Side-chain replacements in a nanobody against a hemerythrin-like protein

The target is a hemerythrin-like domain-containing protein from the Bacteroidota/Chlorobiota group.

Target sequence, possibly a single domain: MKHFNWKKIYDTGIVEIDKQHRHLFEIANAFYDELFSETSVPDNKKIFKILENLKDFSEFHCKYEKKIYPSEIVQQFFNIENMLVERIEELKDLYKSNNIIVLYGFAEFLRKWLLKHILILNAKDFKELLKKETFSLSCN

Starting nanobody, numbered sequentially: QVQLVESGGGLVRTGGSLRLSCAASGSVFTFNPVKWYRQAPGLQREWIATISFSGSTSYASSVEGRFTGSRENEETVYLYLNNLEPEDTAVYYCEVWVVRSARDYWGQGTQVTVSS

Backbone model:
């Protein structure tokens, strides 16, 4: 699998959200670099450290997004985030036996999860709802 | 290049308190957990605290209730050492696992000496 490269189309326009999304890409790229290294087998200690970082940051990121976005639509869009944390915990248990096949499955899941997450937040309908909420607050 | 510098160590009496600092160049503490370790003479390095990027903390049982970690900003974290005992005498280190480089970075350490 190839690295995530940040693209301008991924920008939400909210500086802190864009910062956190860039960091999710950094964690994912660290995972891909370790899993798909051409020169060495994956280092179990590094893999577990990367997964622990991904879990902790995803939980933080989810909490931050719940504070920023309107609650009535957040539930629909962010149920997917709970799936990532649960999948990471499952993976950590399964990988204790050094079964690298579970790591490849997770790599595919993580790529799809990250792209879906960013595409949802950048969808026109979602951005229109955010502008409507922000404009209403600012005009008062 | 990541550089970590601990400070705030010194000589203190039993029951005393100290505040240790870990300063980093750049914003390396942003979104990366910071850990505190200590090493007493002749012993192996011991984990004592983790300060997550969100400010959540966890502690080794030997220091829980006496030590408190906090994040000051993107460049500085603290470890407050309270009710110090002679067995707390050690060199204290901060460590960060920088996810982008997938590497540990360590400071040089700061000496804490607790007298009877």
């Amino acid at each position: 699998m190839k690295h995530f490269n940040w693209k301008k189309i991924y920008d939400t326009g909210i500086v802190e959200i864009d910062k956190q999304h860039r960091h999710l890409f950094e964690i994912a790229n660290a995972f891909y670099d370790e899993l798909f290294s051409e020169t060495s087998v994956p280092d179990n200690k590094k893999i577990f450290k990367i997964l622990e970082n991904l879990k902790d940051f995803s939980e933080f990121h989810c909490k931050y997004e719940k504070k920023i976005y309107p609650s009535e639509i957040v539930q629909q869009f962010f149920n997917i985030e709970n799936m990532l944390v649960e999948r990471i915990e499952e993976l950590k248990d399964l990988y204790k036996s050094n079964n690298i096949i579970v790591l490849y499955g997770f790599a595919e899941f993580l790529r799809k999860w990250l792209l879906k997450h960013i595409l949802i937040l950048n969808a026109k309908d979602f951005k229109e709802l955010l502008k409507k909420e922000t404009f209403s607050l600012s005009c008062n | 290049q990541v550089q970590l510098v601990e400070s705030g160590g010194g000589l203190v009496r039993t029951g005393g308190s100290l505040r240790l600092s870990c300063a980093a160049s750049g914003s390396v503490f942003t979104f990366n957990p910071v850990k505190w370790y200590r090493q007493a003479p002749g012993l192996q390095r011991e984990w004592i605290a983790t300060i997550s990027f969100s400010g959540s903390t966890s502690y080794a049982s030997s220091v829980e209730g006496r030590f408190t970690g906090s994040r000051e900003n993107e460049e500085t974290v603290y470890l407050y050492l309270n009710n110090l005992e002679p067995e707390d005498t050690a060199v204290y280190y901060c460590e960060v696992w920088v996810v982008r480089s997938a590497r540990d970075y360590w400071g040089q350490g700061t000496q804490v000496t607790v007298s009877s």

All structures and binding changes here were predicted by computer, and none was measured.

The first mutant was F53K in the binder's CDR2, where phenylalanine had rested against the target's D56, F57 and F60. This was predicted to make the binder neither tighter nor looser than the starting design, which stayed the incumbent. K53 kept F60, lost F57 and made a backbone hydrogen bond to D56. Elsewhere, binder P33 and S52 picked up D56 and K35 formed a salt bridge with target E52, while F31 lost target Q20 and F60. The gains and losses probably cancelled.

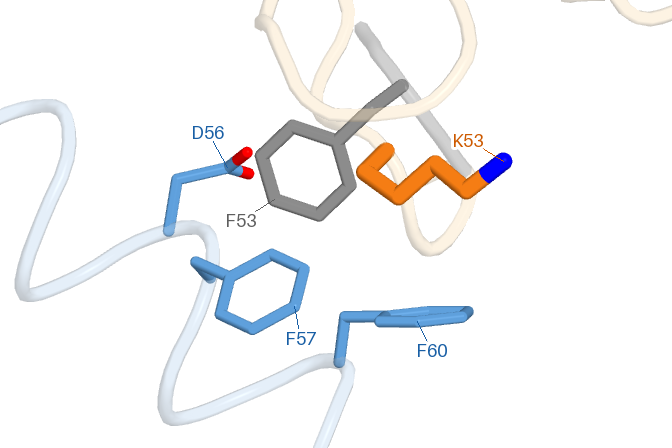
F53K beside target D56, F57 and F60, with the old side chain gray, the new one orange and target residues blue. Dashes in these pictures mark polar contacts in a single prediction; the text follows the consensus of the predictions, so the two can differ.

W97K replaced a CDR3 tryptophan that lay against target K46 and K49. It left the predicted hold on the target far looser than the incumbent's, and no reliable pose emerged. A ring can cover the hydrocarbon stems of lysines, whereas another lysine probably offered less surface and an unwelcome positive charge.

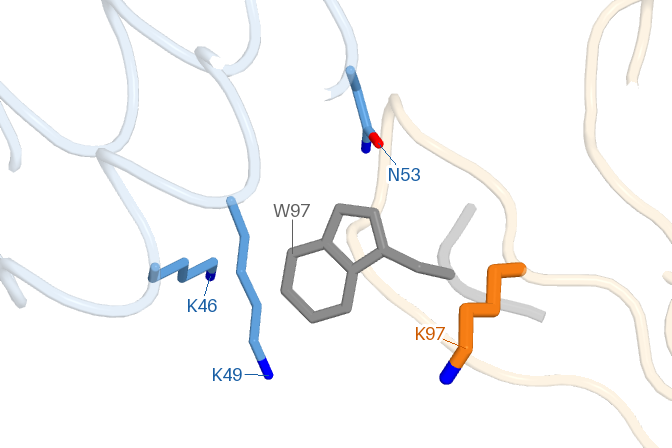
W97K with target K46, K49 and N53.

V99H, also in CDR3, changed a valine that touched target I27. This mutant performed far worse than the incumbent in the prediction, and its placement was uncertain. A polar ring may have been a poor partner for the greasy isoleucine.

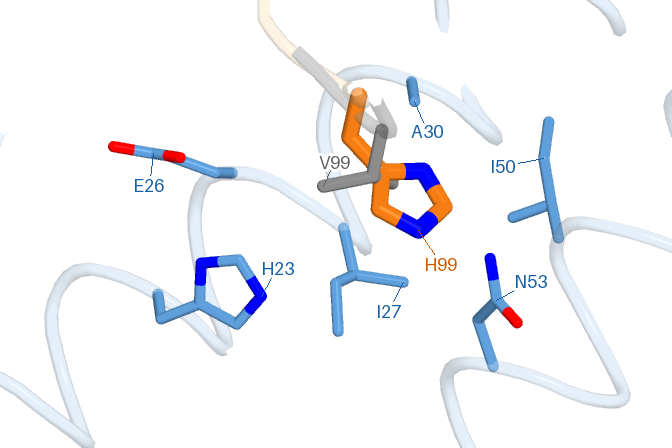
V99H with target H23, E26, I27, A30, I50 and N53.

F31N removed a CDR1 ring that contacted target K19, Q20, H23, F57 and F60, at a position whose backbone hydrogen-bonded to H23. It likely made the binder looser than the incumbent. There was no dependable pose to inspect, but a small amide presumably could not fill such a broad, partly aromatic patch.

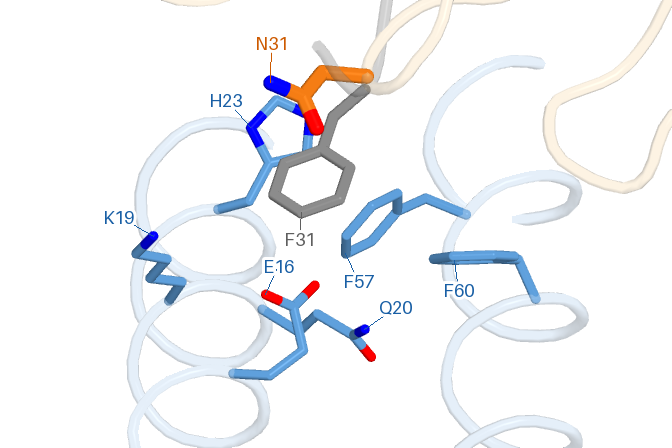
F31N with target E16, K19, Q20, H23, F57 and F60.

The next mutant combined F31Y, V99K and D104W. Binder F31 had occupied that patch, V99 had touched I27, and D104 in CDR3 had formed a salt bridge with target K49. The modelled hold stayed about where the incumbent's was, so none was kept. The binder sat differently, however: Y31 lay on K49 with a backbone hydrogen bond to target N53, K99 paired with D56, and W104 covered K19, H23 and F57 while hydrogen-bonding to E16. This said little about any one replacement in the original pose.

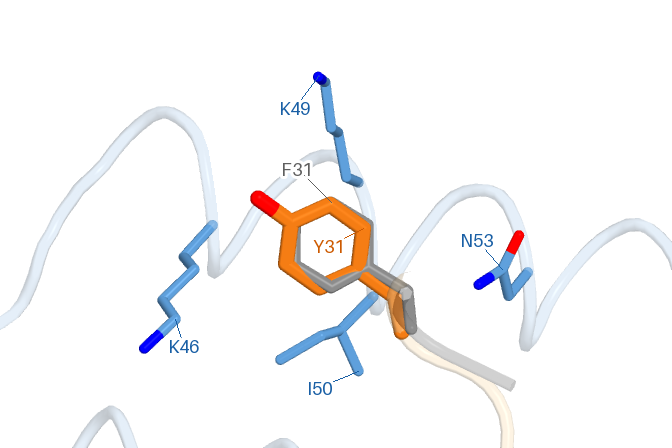
F31Y with target K46, K49, I50 and N53, the old binder laid onto the new pose.

F31M put methionine in place of the ring spanning target K19, Q20, H23, F57 and F60. The mutant was predicted to perform worse than the incumbent. M31 kept K19, H23, F57 and the backbone bond but lost Q20 and F60, and a new salt bridge from binder K35 to target E52 did not compensate. Being hydrophobic was apparently not enough without a ring's breadth.

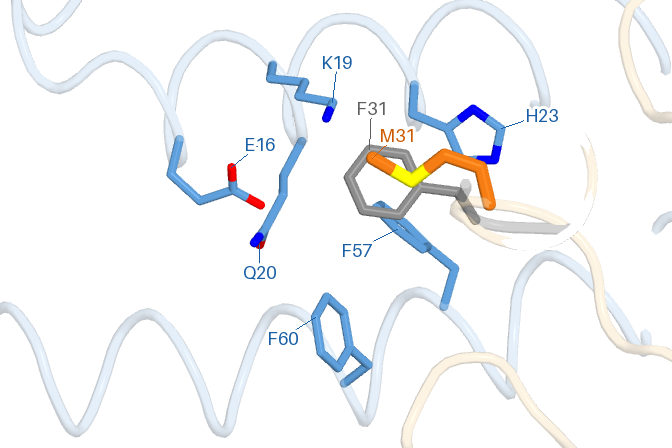
F31M with target E16, K19, Q20, H23, F57 and F60.

N32D altered a CDR1 asparagine that only grazed target H23 and N53. It likely gave a looser binder than the incumbent, with no trustworthy pose. Such faint contacts did not explain the loss, though a negative charge may have been unwelcome near the target's acidic D56.

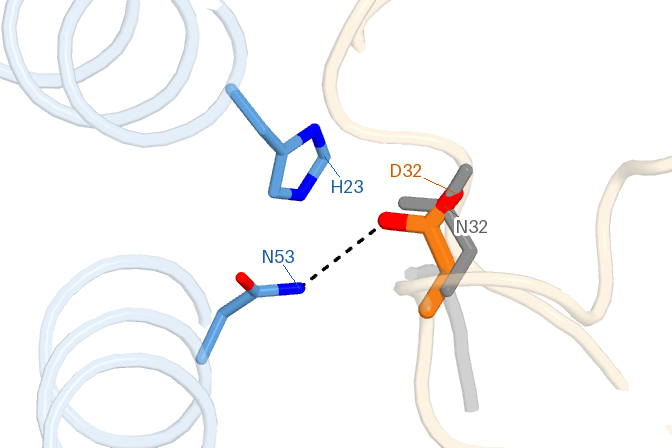
N32D with target H23 and N53.

F53L exchanged the ring on target D56, F57 and F60 for leucine. It left the predicted hold tighter, and this mutant became the incumbent. L53 kept all three neighbors and added a backbone hydrogen bond to D56. Lysine had made that bond too but lost F57, so leucine's advantage may have been allowing the bond while preserving the packing.

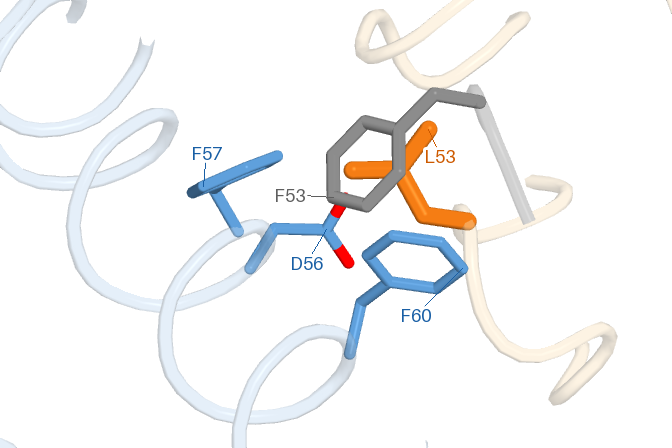
F53L with target D56, F57 and F60.

F31M, N32Y and L53F then came together. Binder F31 had covered its usual patch, N32 had brushed target N53, and L53 had held D56, F57 and F60. The computed performance was far worse than the incumbent's. M31 reached only H23 and F57, Y32 leaned on H23, and F53 kept the backbone bond but packed only against F60. Binder R100 gained packing on target E26. Thinner coverage of the target's phenylalanines was a plausible cause, though no single replacement could be blamed.

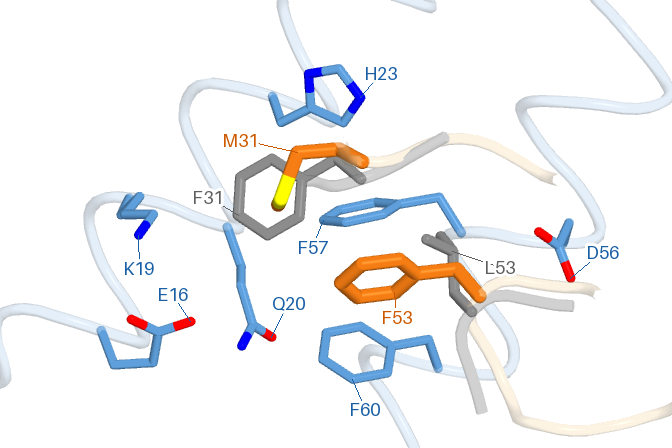
F31M and L53F with target E16, K19, Q20, H23, D56, F57 and F60.

F31Y, now alone, added a hydroxyl to the ring touching target K19, Q20, H23, F57 and F60. It likely made the binder neither tighter nor looser than the incumbent, and was not retained. Y31 gave up K19, kept the rest and hydrogen-bonded to target E16. With asparagine and methionine both falling short, the ring seemed to be what mattered.

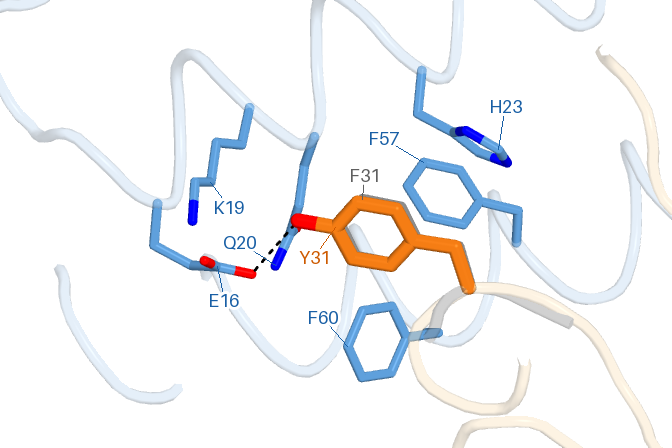
F31Y with target E16, K19, Q20, H23, F57 and F60.

W97Q replaced the tryptophan, which by now contacted target K49, I50 and N53. The expected hold was far looser than the incumbent's, and the binder could not be placed with confidence. Glutamine is uncharged, so charge repulsion was probably not the whole story with W97K. Both mutants had lost a broad nonpolar face.

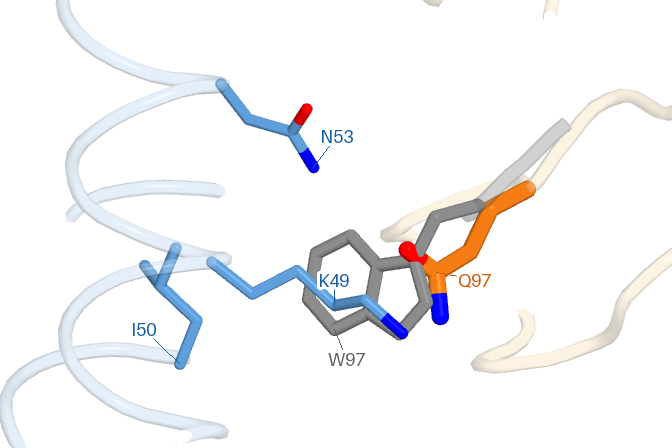
W97Q with target K49, I50 and N53.

V99I lengthened a valine then touching target E26, I27 and N53. The mutant performed on par with the incumbent in the prediction and was set aside. I99 contacted I27, A30 and I50, trading polar neighbors for nonpolar ones without evident gain. This spot appeared to accept either branched aliphatic residue more readily than histidine.

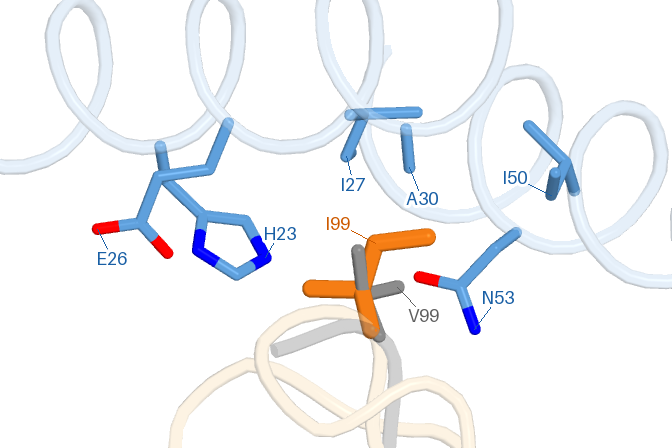
V99I with target H23, E26, I27, A30, I50 and N53.

W97F put a smaller ring where tryptophan met target K49, I50 and N53. It likely made the binder tighter than the incumbent, and was carried forward alongside L53. F97 packed against K46, K49 and I50, and binder D104 gained packing on K49. Phenylalanine preserved the nonpolar face that lysine and glutamine lacked, and perhaps fitted among the lysine stems more easily than tryptophan.

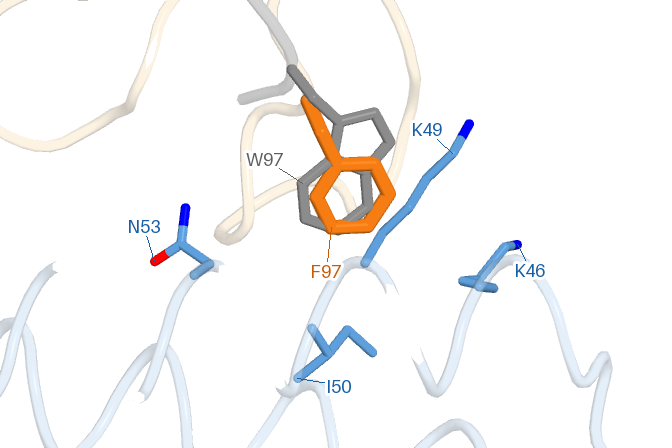
W97F with target K46, K49, I50 and N53.

Another mutant combined N32G, L53Y and D104W. Binder N32 had been hydrogen-bonding to target N53, L53 had held D56, F57 and F60, and D104 had packed and formed a salt bridge with K49. The predicted hold became far looser than the incumbent's, with no credible pose. Losing the polar links or making CDR1 more flexible could have contributed, but the effects could not be separated.

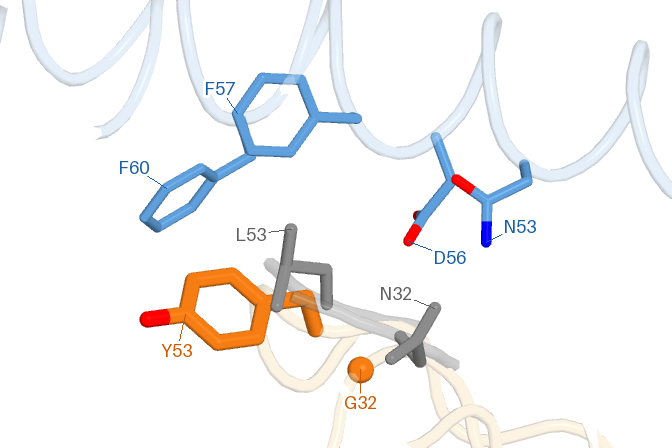
L53Y and N32G with target N53, D56, F57 and F60, the mutant laid onto the earlier design's pose.

N32R, S52Y and L53Y were also tried together. Binder N32 had bonded to target N53, S52 in CDR2 had only skimmed D56, and L53 had contacted D56, F57 and F60. This mutant was predicted to perform better than the incumbent and took its place. Y52 hydrogen-bonded to target E52 and packed against E52 and D56. Y53 kept F60 and the backbone bond to D56, while R32 only lightly touched H23, N53 and D56. Binder S54 gained packing and both backbone and side-chain hydrogen bonds with D56. The richer network on this acidic stretch probably helped, but the credit belonged to the combination.

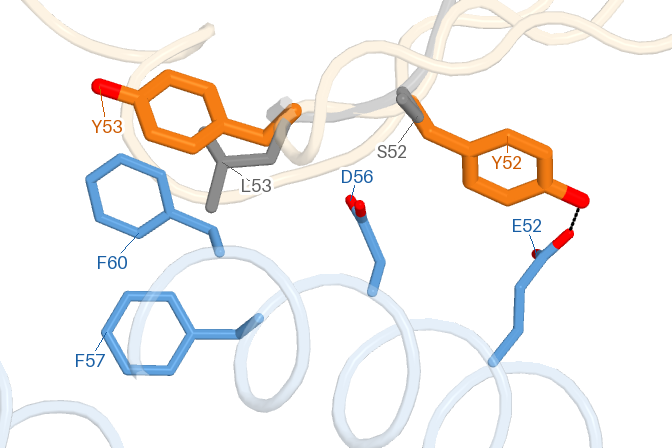
L53Y and S52Y with target E52, D56, F57 and F60.

That mutant was the best overall, carrying N32R, S52Y, F53Y and W97F relative to the start. It was predicted to bind far better than the starting nanobody, with a confidently modelled interface.

Final sequence: QVQLVESGGGLVRTGGSLRLSCAASGSVFTFRPVKWYRQAPGLQREWIATIYYSGSTSYASSVEGRFTGSRENEETVYLYLNNLEPEDTAVYYCEVFVVRSARDYWGQGTQVTVSS

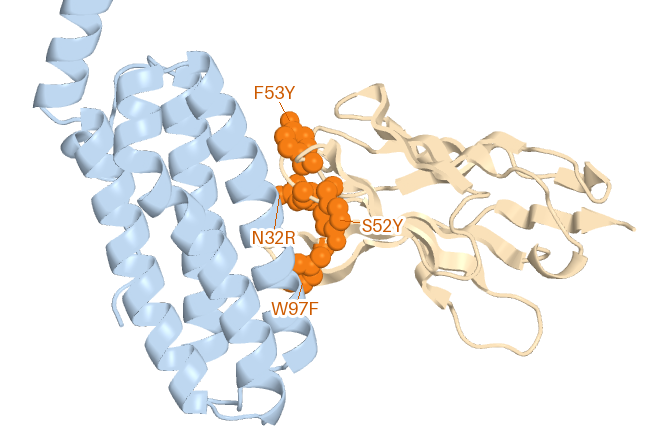
The final complex, with the target pale blue, the binder pale orange and side chains that differ from the start as orange spheres.

Against this target, the predictions favored two aromatic anchors. Binder position 31 needed phenylalanine or tyrosine over target H23, F57 and F60. Position 97 did best with phenylalanine against target K49 and I50. Valine or isoleucine suited position 99, beside target I27.

The favored CDR2 combined packing with hydrogen bonds along target E52, D56 and F60. Leucine was the best single replacement at binder position 53, while the best combination had tyrosines at 52 and 53, with R32 nearby and S54 bonding to target D56 and K63. Salt bridges from binder K35, R100 and D104 to target E52, E26 and K49, respectively, completed the modelled interface, though none was tested alone.

The predictions argued against asparagine or methionine at binder position 31, aspartate at 32, lysine or glutamine at 97, and histidine at 99.